# A minibinder for Listeria SecB

The target is the preprotein translocase subunit SecB from Listeria.

Target sequence: MEPVIEFDAYEIINLEYKNVENQRIEELENESSNIQRTIKIGLSEDVTFGAVKLHISVVDNENNREINLEILGKFIINGELSKDEASLYLGTNGVAILYPYARSIISFISTLDSENAIVLPTINTSDNEPVEEKP

Starting binder: HEEEFEEEYELDDRYRLTIKAVIYEDGGRRRVDLSFQGPKGAKSFTLFLELFRRVYRAFAEKPIEEAREEVRELAEEFLEEAARQ

Predicted starting complex, target first:
Amino acid sequence: MEPVIEFDAYEIINLEYKNVENQRIEELENESSNIQRTIKIGLSEDVTFGAVKLHISVVDNENNREINLEILGKFIINGELSKDEASLYLGTNGVAILYPYARSIISFISTLDSENAIVLPTINTSDNEPVEEKP
Amino acid sequence: HEEEFEEEYELDDRYRLTIKAVIYEDGGRRRVDLSFQGPKGAKSFTLFLELFRRVYRAFAEKPIEEAREEVRELAEEFLEEAARQ
Repeated sequence: MEPVIEFDAYEIINLEYKNVENQRIEELENESSNIQRTIKIGLSEDVTFGAVKLHISVVDNENNREINLEILGKFIINGELSKDEASLYLGTNGVAILYPYARSIISFISTLDSENAIVLPTINTSDNEPVEEKP
Repeated sequence: HEEEFEEEYELDDRYRLTIKAVIYEDGGRRRVDLSFQGPKGAKSFTLFLELFRRVYRAFAEKPIEEAREEVRELAEEFLEEAARQ
């Protein structure tokens, strides 16, 4: 049984934790999204290697904190896929592999400051967010 | 007035770790930023998180100048362990 994409490695590219001194404490209706996610797909020229980069930005206005995470998943492409097909698999299955790691990392980093633990809002399973690099 | 730290560490031209920190006067605000490039990220992700934790604590417990040696040692240990994988 050979998966079409096979995960090879994960790595954290960048992790940033910072306090913000003057956050908005009552941003009632205006773009109060506290989590932004960006996905970028990379492919080797011969479509034998793929990468998924997931960037998550969390703004926790209640606790005056921002977290930025870039995590990269590296994948081996075992099938003969077009670039469009490979991008689709990476954007779906690849992201599904990476996302739980991103949630774990953010949960971990939120406990570094024991005085004000960051509690991520419950973003749904998040698989229904708008992803703009659709073919 | 803020204090800044930024150093880059390399091993074998294949592994690169950048550590940045900013300590603000307001007595608890700090920013710690770690970036790592290497061939085997998955195995090093646990090491990376432990490194982040230790670097964060070093800058929280000591002035930057006192933490500098500890942070360098942590970075070098991390790079050697990442390469050993």

All structures and binding effects here are predictions, not measurements, and may be mistaken.

## The binder's pairing strand and first helix

Problem: Is the Phe36Tyr, Phe52Asn design predicted to be an improvement or a regression over the starting binder?

Solution: A large regression, with no reliable binding pose. Originally, the binder's Phe36 pairs its backbone with target Ile13, while its helical Phe52 rests on target Leu15, Ile109 and Leu112. Small, polar asparagine probably suits that greasy patch poorly, though either mutation could be responsible.

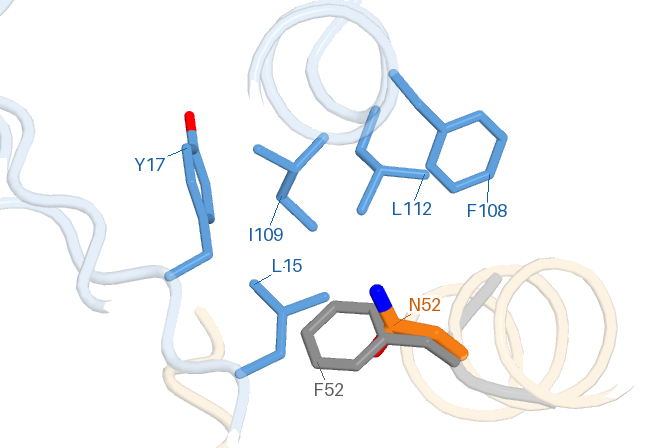
Phe52Asn, overlaid on the earlier pose near Leu15, Ile109 and Leu112, with the old side chain gray, the new one orange and target residues blue. In every panel, a dashed line is a polar contact in that particular model; the discussion ignores those that don't recur across predictions.

Problem: What is the net effect on predicted binding of Arg29Gly with Val32Phe?

Solution: Essentially none, so the starting binder remains the current lead. Gly29 gives up arginine's salt bridge to target Glu21 and its packing on target Asn19, while Phe32 keeps the backbone bond to target Tyr17. The salt bridge seems dispensable, although binder Asp26 also stops crowding the like-charged Glu21, which may compensate.

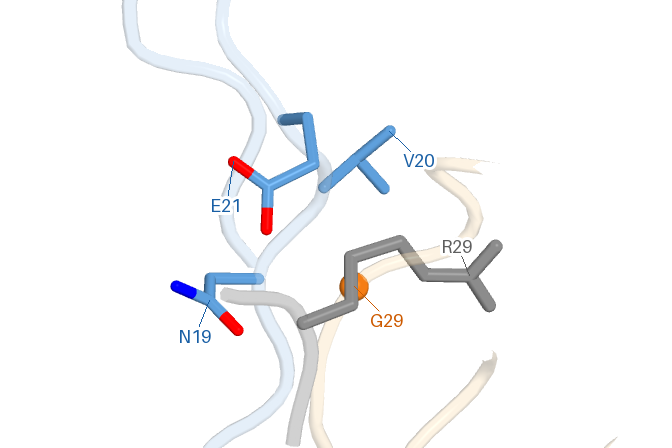
Arg29Gly beside target Asn19, Val20 and Glu21.

Problem: How is a design with Arg31Pro, Val32Ala, Ala42Lys and Phe48Asn expected to fare against the current lead?

Solution: Far worse; it cannot be placed with confidence. In the lead, Arg31 forms a salt bridge with target Glu16, Val32 and Ala42 make backbone bonds to target Tyr17 and Tyr10, and Phe48 covers target Ile12. Proline may distort the strand and asparagine removes hydrophobic bulk, but the effects cannot be separated.

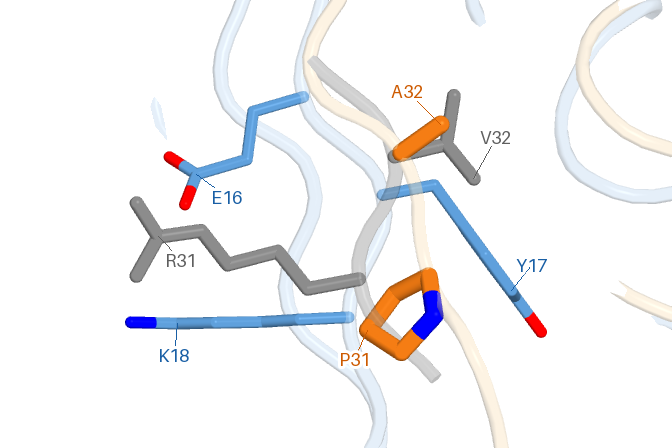
Arg31Pro and Val32Ala, overlaid on the earlier pose near target Glu16, Tyr17 and Lys18.

## The helix face and its neighbours

Problem: In modelled binding, is Phe45Arg with Tyr56Phe a step forward or back?

Solution: A large step forward, and this becomes the current lead. Phe45 lay against target Ile12, Tyr101 and Ile105; Arg45 instead leans on target Tyr10, which binder Ala42 releases. Phe56 preserves the packing on target Tyr17 and Leu112 and also touches Asp113. Shedding a hydroxyl may suit this largely nonpolar spot, but neither mutation is tested alone.

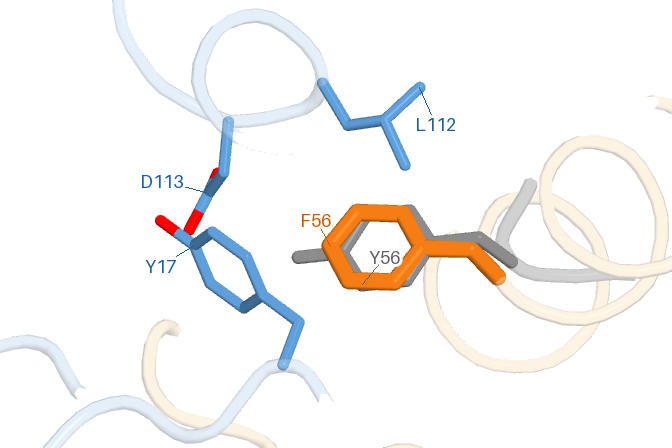
Tyr56Phe among target Tyr17, Leu112 and Asp113.

Problem: What happens to computed binding when the current lead takes Phe36Trp and Phe52Ile?

Solution: A large net loss, and no convincing complex emerges. The lead's Phe52 spans the target's strand, at Leu15 through Tyr17, and its helix, at Ile109 and Leu112. Isoleucine is hydrophobic but may be too short to bridge them, and tryptophan may crowd the strand at position 36.

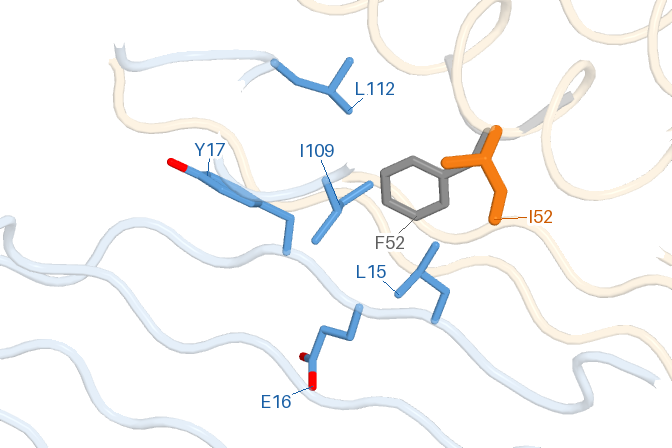
Phe52Ile, overlaid on the earlier pose near target Leu15, Tyr17, Ile109 and Leu112.

Problem: How does the Leu34Arg, Phe52Leu design compare with the current lead in the prediction?

Solution: It fares far worse, and its position on the target is uncertain. The lead's Leu34 bonds through its backbone to target Asn14 and Leu15. Arginine could keep such bonds, but may bring a charge into nonpolar surroundings, while leucine lacks the broad ring of Phe52.

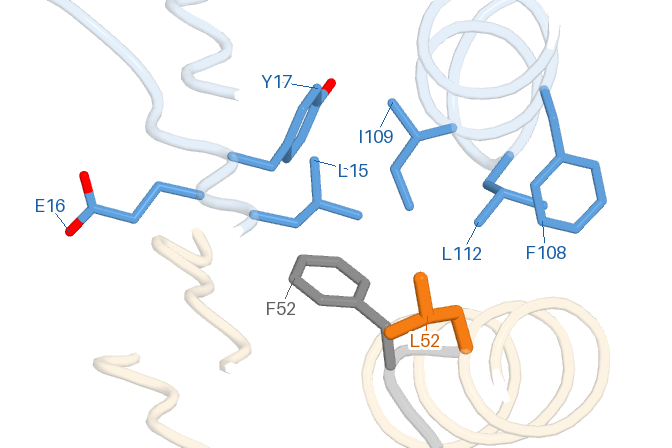
Phe52Leu near target Leu15, Tyr17, Ile109 and Leu112.

Problem: Should we expect Leu49Ile with Phe52Tyr to improve or weaken binding?

Solution: To weaken it greatly; the docking is again unreliable. The lead's Leu49 nestles against target Ile12, Ile105 and Phe108, one helical turn from Phe52. Both mutations look mild, yet isoleucine branches close to the backbone and tyrosine adds a polar tip, and a snug interface might reject either.

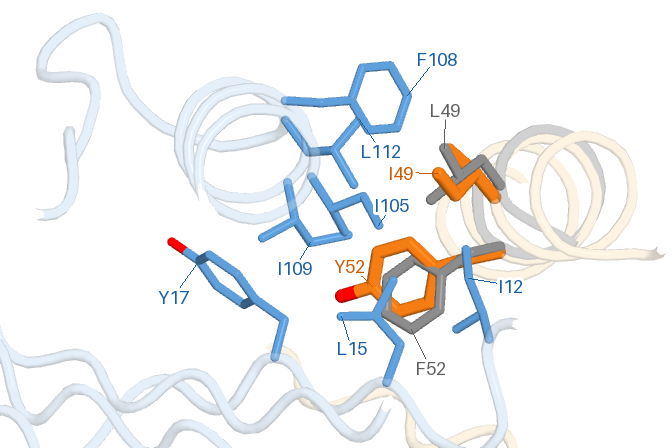
Phe52Tyr and Leu49Ile, overlaid on the earlier pose near target Ile12, Leu15, Ile105 and Ile109.

Problem: What is the predicted net effect of Arg31Gln and Phe56Leu on the current lead?

Solution: A large loss in binding. Gln31 still touches target Lys18 but cannot form arginine's salt bridge with Glu16. Leu56 keeps target Tyr17 and Leu112 but no longer reaches Asp113, and binder Arg53 comes away from target Phe108. Lost charge pairing and thinner packing could both contribute.

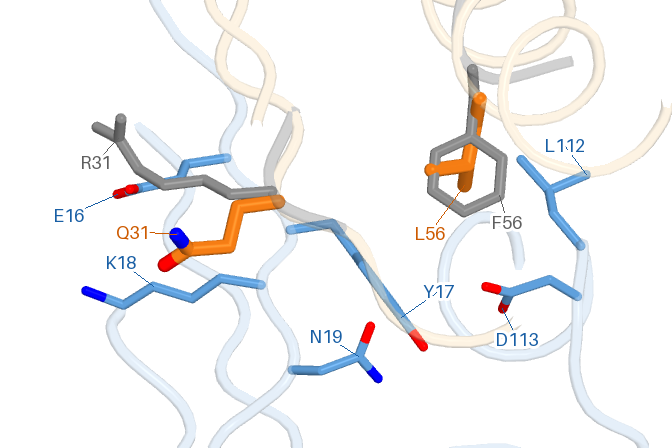
Arg31Gln and Phe56Leu with target Glu16, Lys18, Tyr17 and Leu112.

## The strand edge and the adjoining loop

Problem: How is the Gly38Val, Ala42Val design predicted to fare against the target?

Solution: Better, and it takes over as the current lead. Gly38 had no stable contact, whereas Val38 packs against target Ile12 and Ile13 and pairs with the backbone of Ile13. Position 42 only grazes target Glu11, before and after.

The pose also moves, sliding the strand pairing by two residues: binder residues 32, 34 and 36 now face target Asn19, Tyr17 and Leu15. Valine favors strands much more than glycine does, so Val38 plausibly stabilizes this arrangement, though it is not tested without Val42.

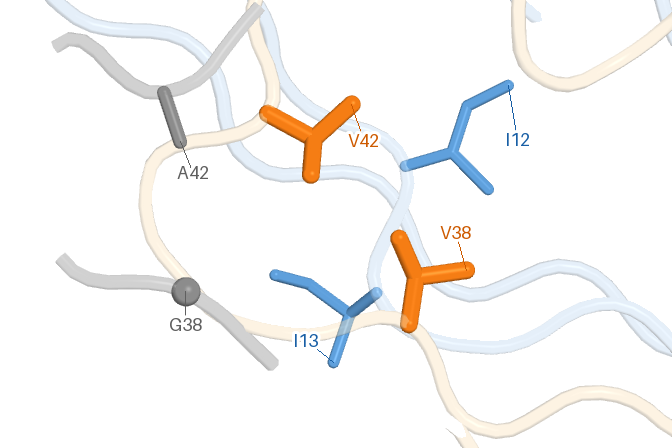
Gly38Val and Ala42Val, with the old binder overlaid on the new pose and target Ile12 and Ile13 drawn.

Problem: Is Gln37Asn with Arg45Met a computed improvement or a regression?

Solution: Neither; it performs on par, and the lead stays. The shorter Asn37 loses glutamine's hydrogen bond to target Asn14. Met45 trades arginine's hydrogen bond to target Tyr10 for wider packing across Tyr10, Ile12, Tyr101 and Ile105. The changes may cancel, or both may matter little.

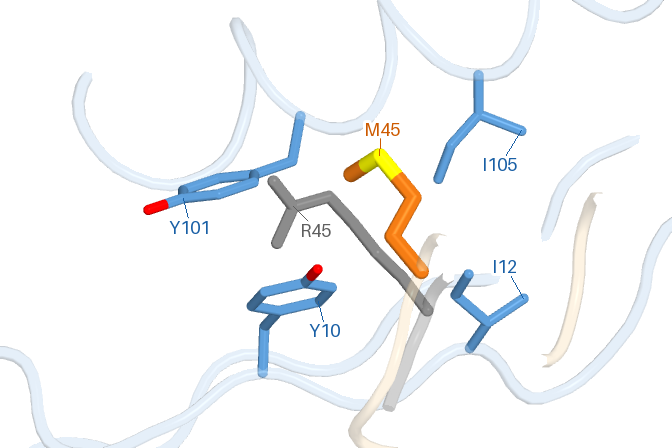
Arg45Met beside target Tyr10, Ile12, Tyr101 and Ile105.

Problem: What net change in binding is expected from Val32Ser and Phe52Tyr?

Solution: A large loss. Ser32 retains the backbone bond to target Asn19. Tyr52 keeps target Leu15, Ile109 and Leu112 but loses Tyr17, and binder Leu49 slips off target Ile105. A new hydrogen bond from binder Arg31 to Asn19 does not make up for this. The added hydroxyl may unsettle the hydrophobic packing, though serine could also weaken the strand.

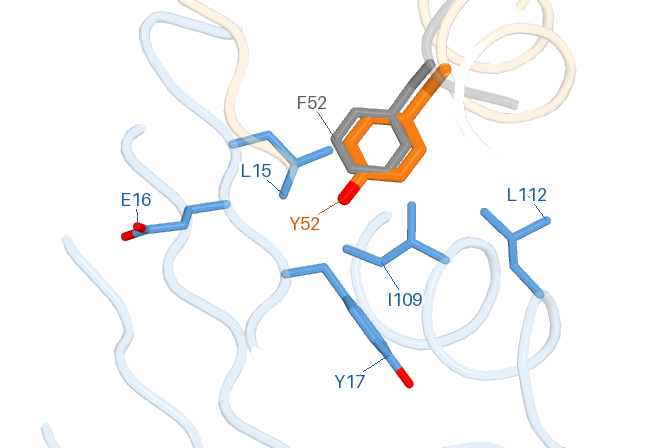
Phe52Tyr among target Leu15, Tyr17, Ile109 and Leu112.

Problem: How do Thr18Ile, Leu34Ile, Phe36Ile and Gln37Asn together fare in the prediction?

Solution: They fare better, giving a new current lead. Binder position 18 stays clear of the target. Ile34 and Ile36 maintain the backbone pairing with target Tyr17 and Leu15, although position 36 drops its bond to Asn14. Asn37 keeps glutamine's hydrogen bond to target Asn14, packs against it and also bonds to the backbone of Ile13.

Isoleucine's preference for strands may help. Asn37 made no such bonds alongside Met45, so its contribution seems to depend on context, and no single mutation can be credited.

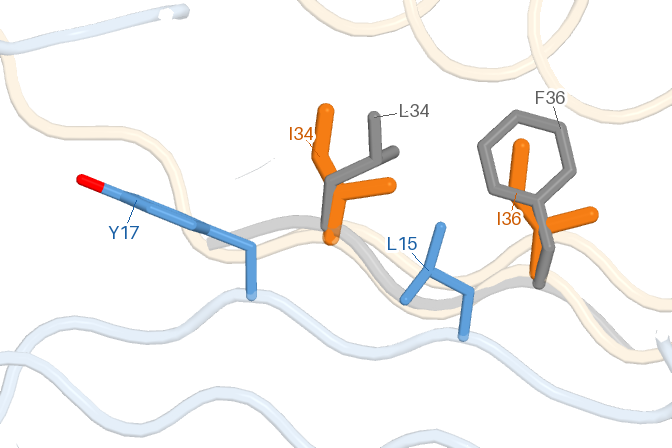
Phe36Ile and Leu34Ile opposite target Leu15 and Tyr17.

## The scaffold and the hydrophobic surface

Problem: For predicted binding, is Leu11Glu with Ile64Leu an improvement or a regression?

Solution: Neither, so the current lead is unchanged. Position 11 lies in the binder's first strand and position 64 in its second helix. Neither holds a lasting contact with the target before or after, which probably explains the tolerance.

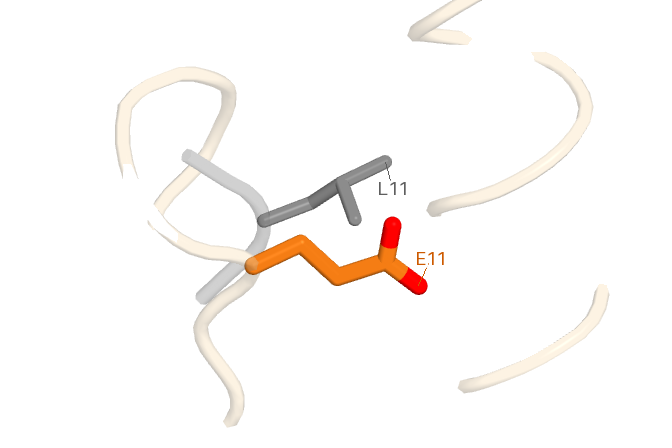
Leu11Glu, with no target residue near enough to be drawn.

Problem: What is the modelled net effect of Ile34Leu, Ile36Ser, Lys43Phe and Phe48Tyr?

Solution: A net loss in binding. Positions 34 and 36 keep their backbone pairing, and Tyr48 covers target Ile12 and Leu15 as phenylalanine did. Phe43 loses lysine's faint touch on target Tyr10 and Glu11. Binder Asn37 exchanges its hydrogen bonds to target Ile13 and Asn14 for one from its own backbone to Asn14. These modest changes leave the loss largely unexplained, though removing both isoleucines may loosen the strand.

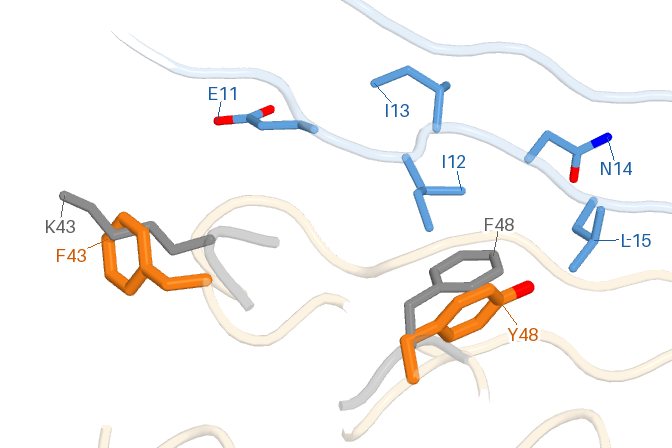
Phe48Tyr and Lys43Phe near target Glu11, Ile12 and Leu15.

Problem: How is Phe52Leu with Arg53Glu expected to fare against the current lead?

Solution: Far worse, without a dependable pose. The lead's Phe52 contacts target Leu15, Tyr17, Ile109 and Leu112, and its Arg53 lies against Leu112. Leucine probably underfills the site, while glutamate shortens the neighbouring side chain and adds negative charge against an acidic target.

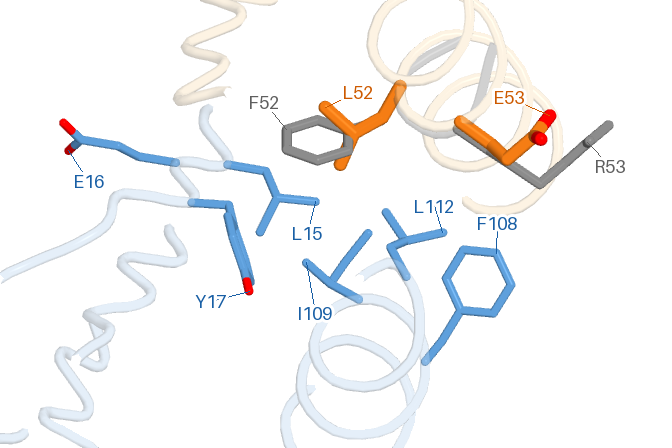
Phe52Leu and Arg53Glu, overlaid on the earlier pose near target Leu15, Phe108, Ile109 and Leu112.

Problem: Is Phe48Trp with Leu49Trp predicted to be an improvement or a regression?

Solution: A large regression, with no trustworthy placement on the target. The lead's Phe48 already fits against target Ile12 and Leu15, and its Leu49 against Ile105, Phe108 and Ile109. Adjacent tryptophans probably need more room than this surface offers.

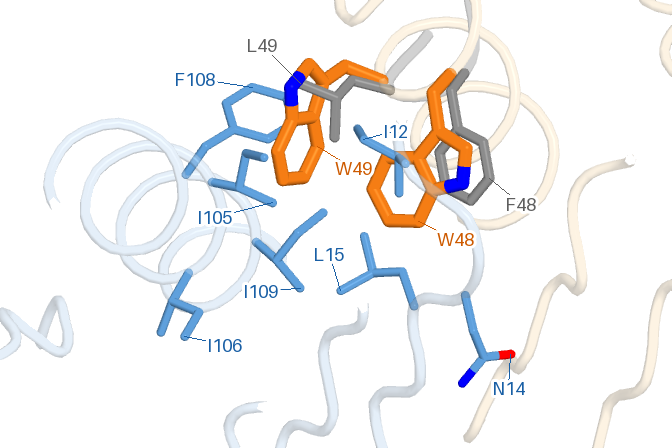
Leu49Trp and Phe48Trp, overlaid on the earlier pose near target Ile12, Leu15, Ile105, Phe108 and Ile109.

## What SecB asks of a binder

The best design carries Phe45Arg, Tyr56Phe, Gly38Val, Ala42Val, Thr18Ile, Leu34Ile, Phe36Ile and Gln37Asn. It is predicted to bind far better than the starting binder, with a confidently modelled interface.

Final binder: HEEEFEEEYELDDRYRLIIKAVIYEDGGRRRVDISINVPKGVKSRTLFLELFRRVFRAFAEKPIEEAREEVRELAEEFLEEAARQ

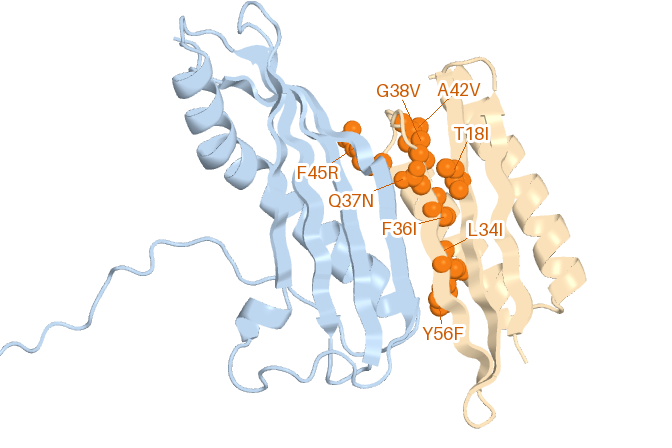
The whole final complex, with the target pale blue, the binder pale orange and side chains that differ from the start as orange spheres.

The predictions favor a binder strand paired along the target from Ile13 to Asn19. Branched, strand-forming residues suit it: the binder's Val32, Ile34, Ile36 and Val38 supply the backbone bonds. Between them, polar Arg31, Asp33 and Asn37 hydrogen-bond to target Asn19 and Asn14.

They also favor a helix with a closely fitted hydrophobic face. Binder Phe48 covers target Ile12 and Leu15, Leu49 meets Ile105, Phe108 and Ile109, and Phe56 covers Tyr17 and Leu112. Between them, Phe52 bridges the target's strand and helix. Every design replacing it is predicted to bind far worse, although each also carries another mutation. Binder position 45 appears more forgiving, accepting arginine or methionine.

The predictions argue against shrinking the helix's aromatic residues, adding polar groups to them or crowding that face with tryptophan, and against proline or serine substitutions in the pairing strand. Because these mutations come in combinations, each warning is an inference.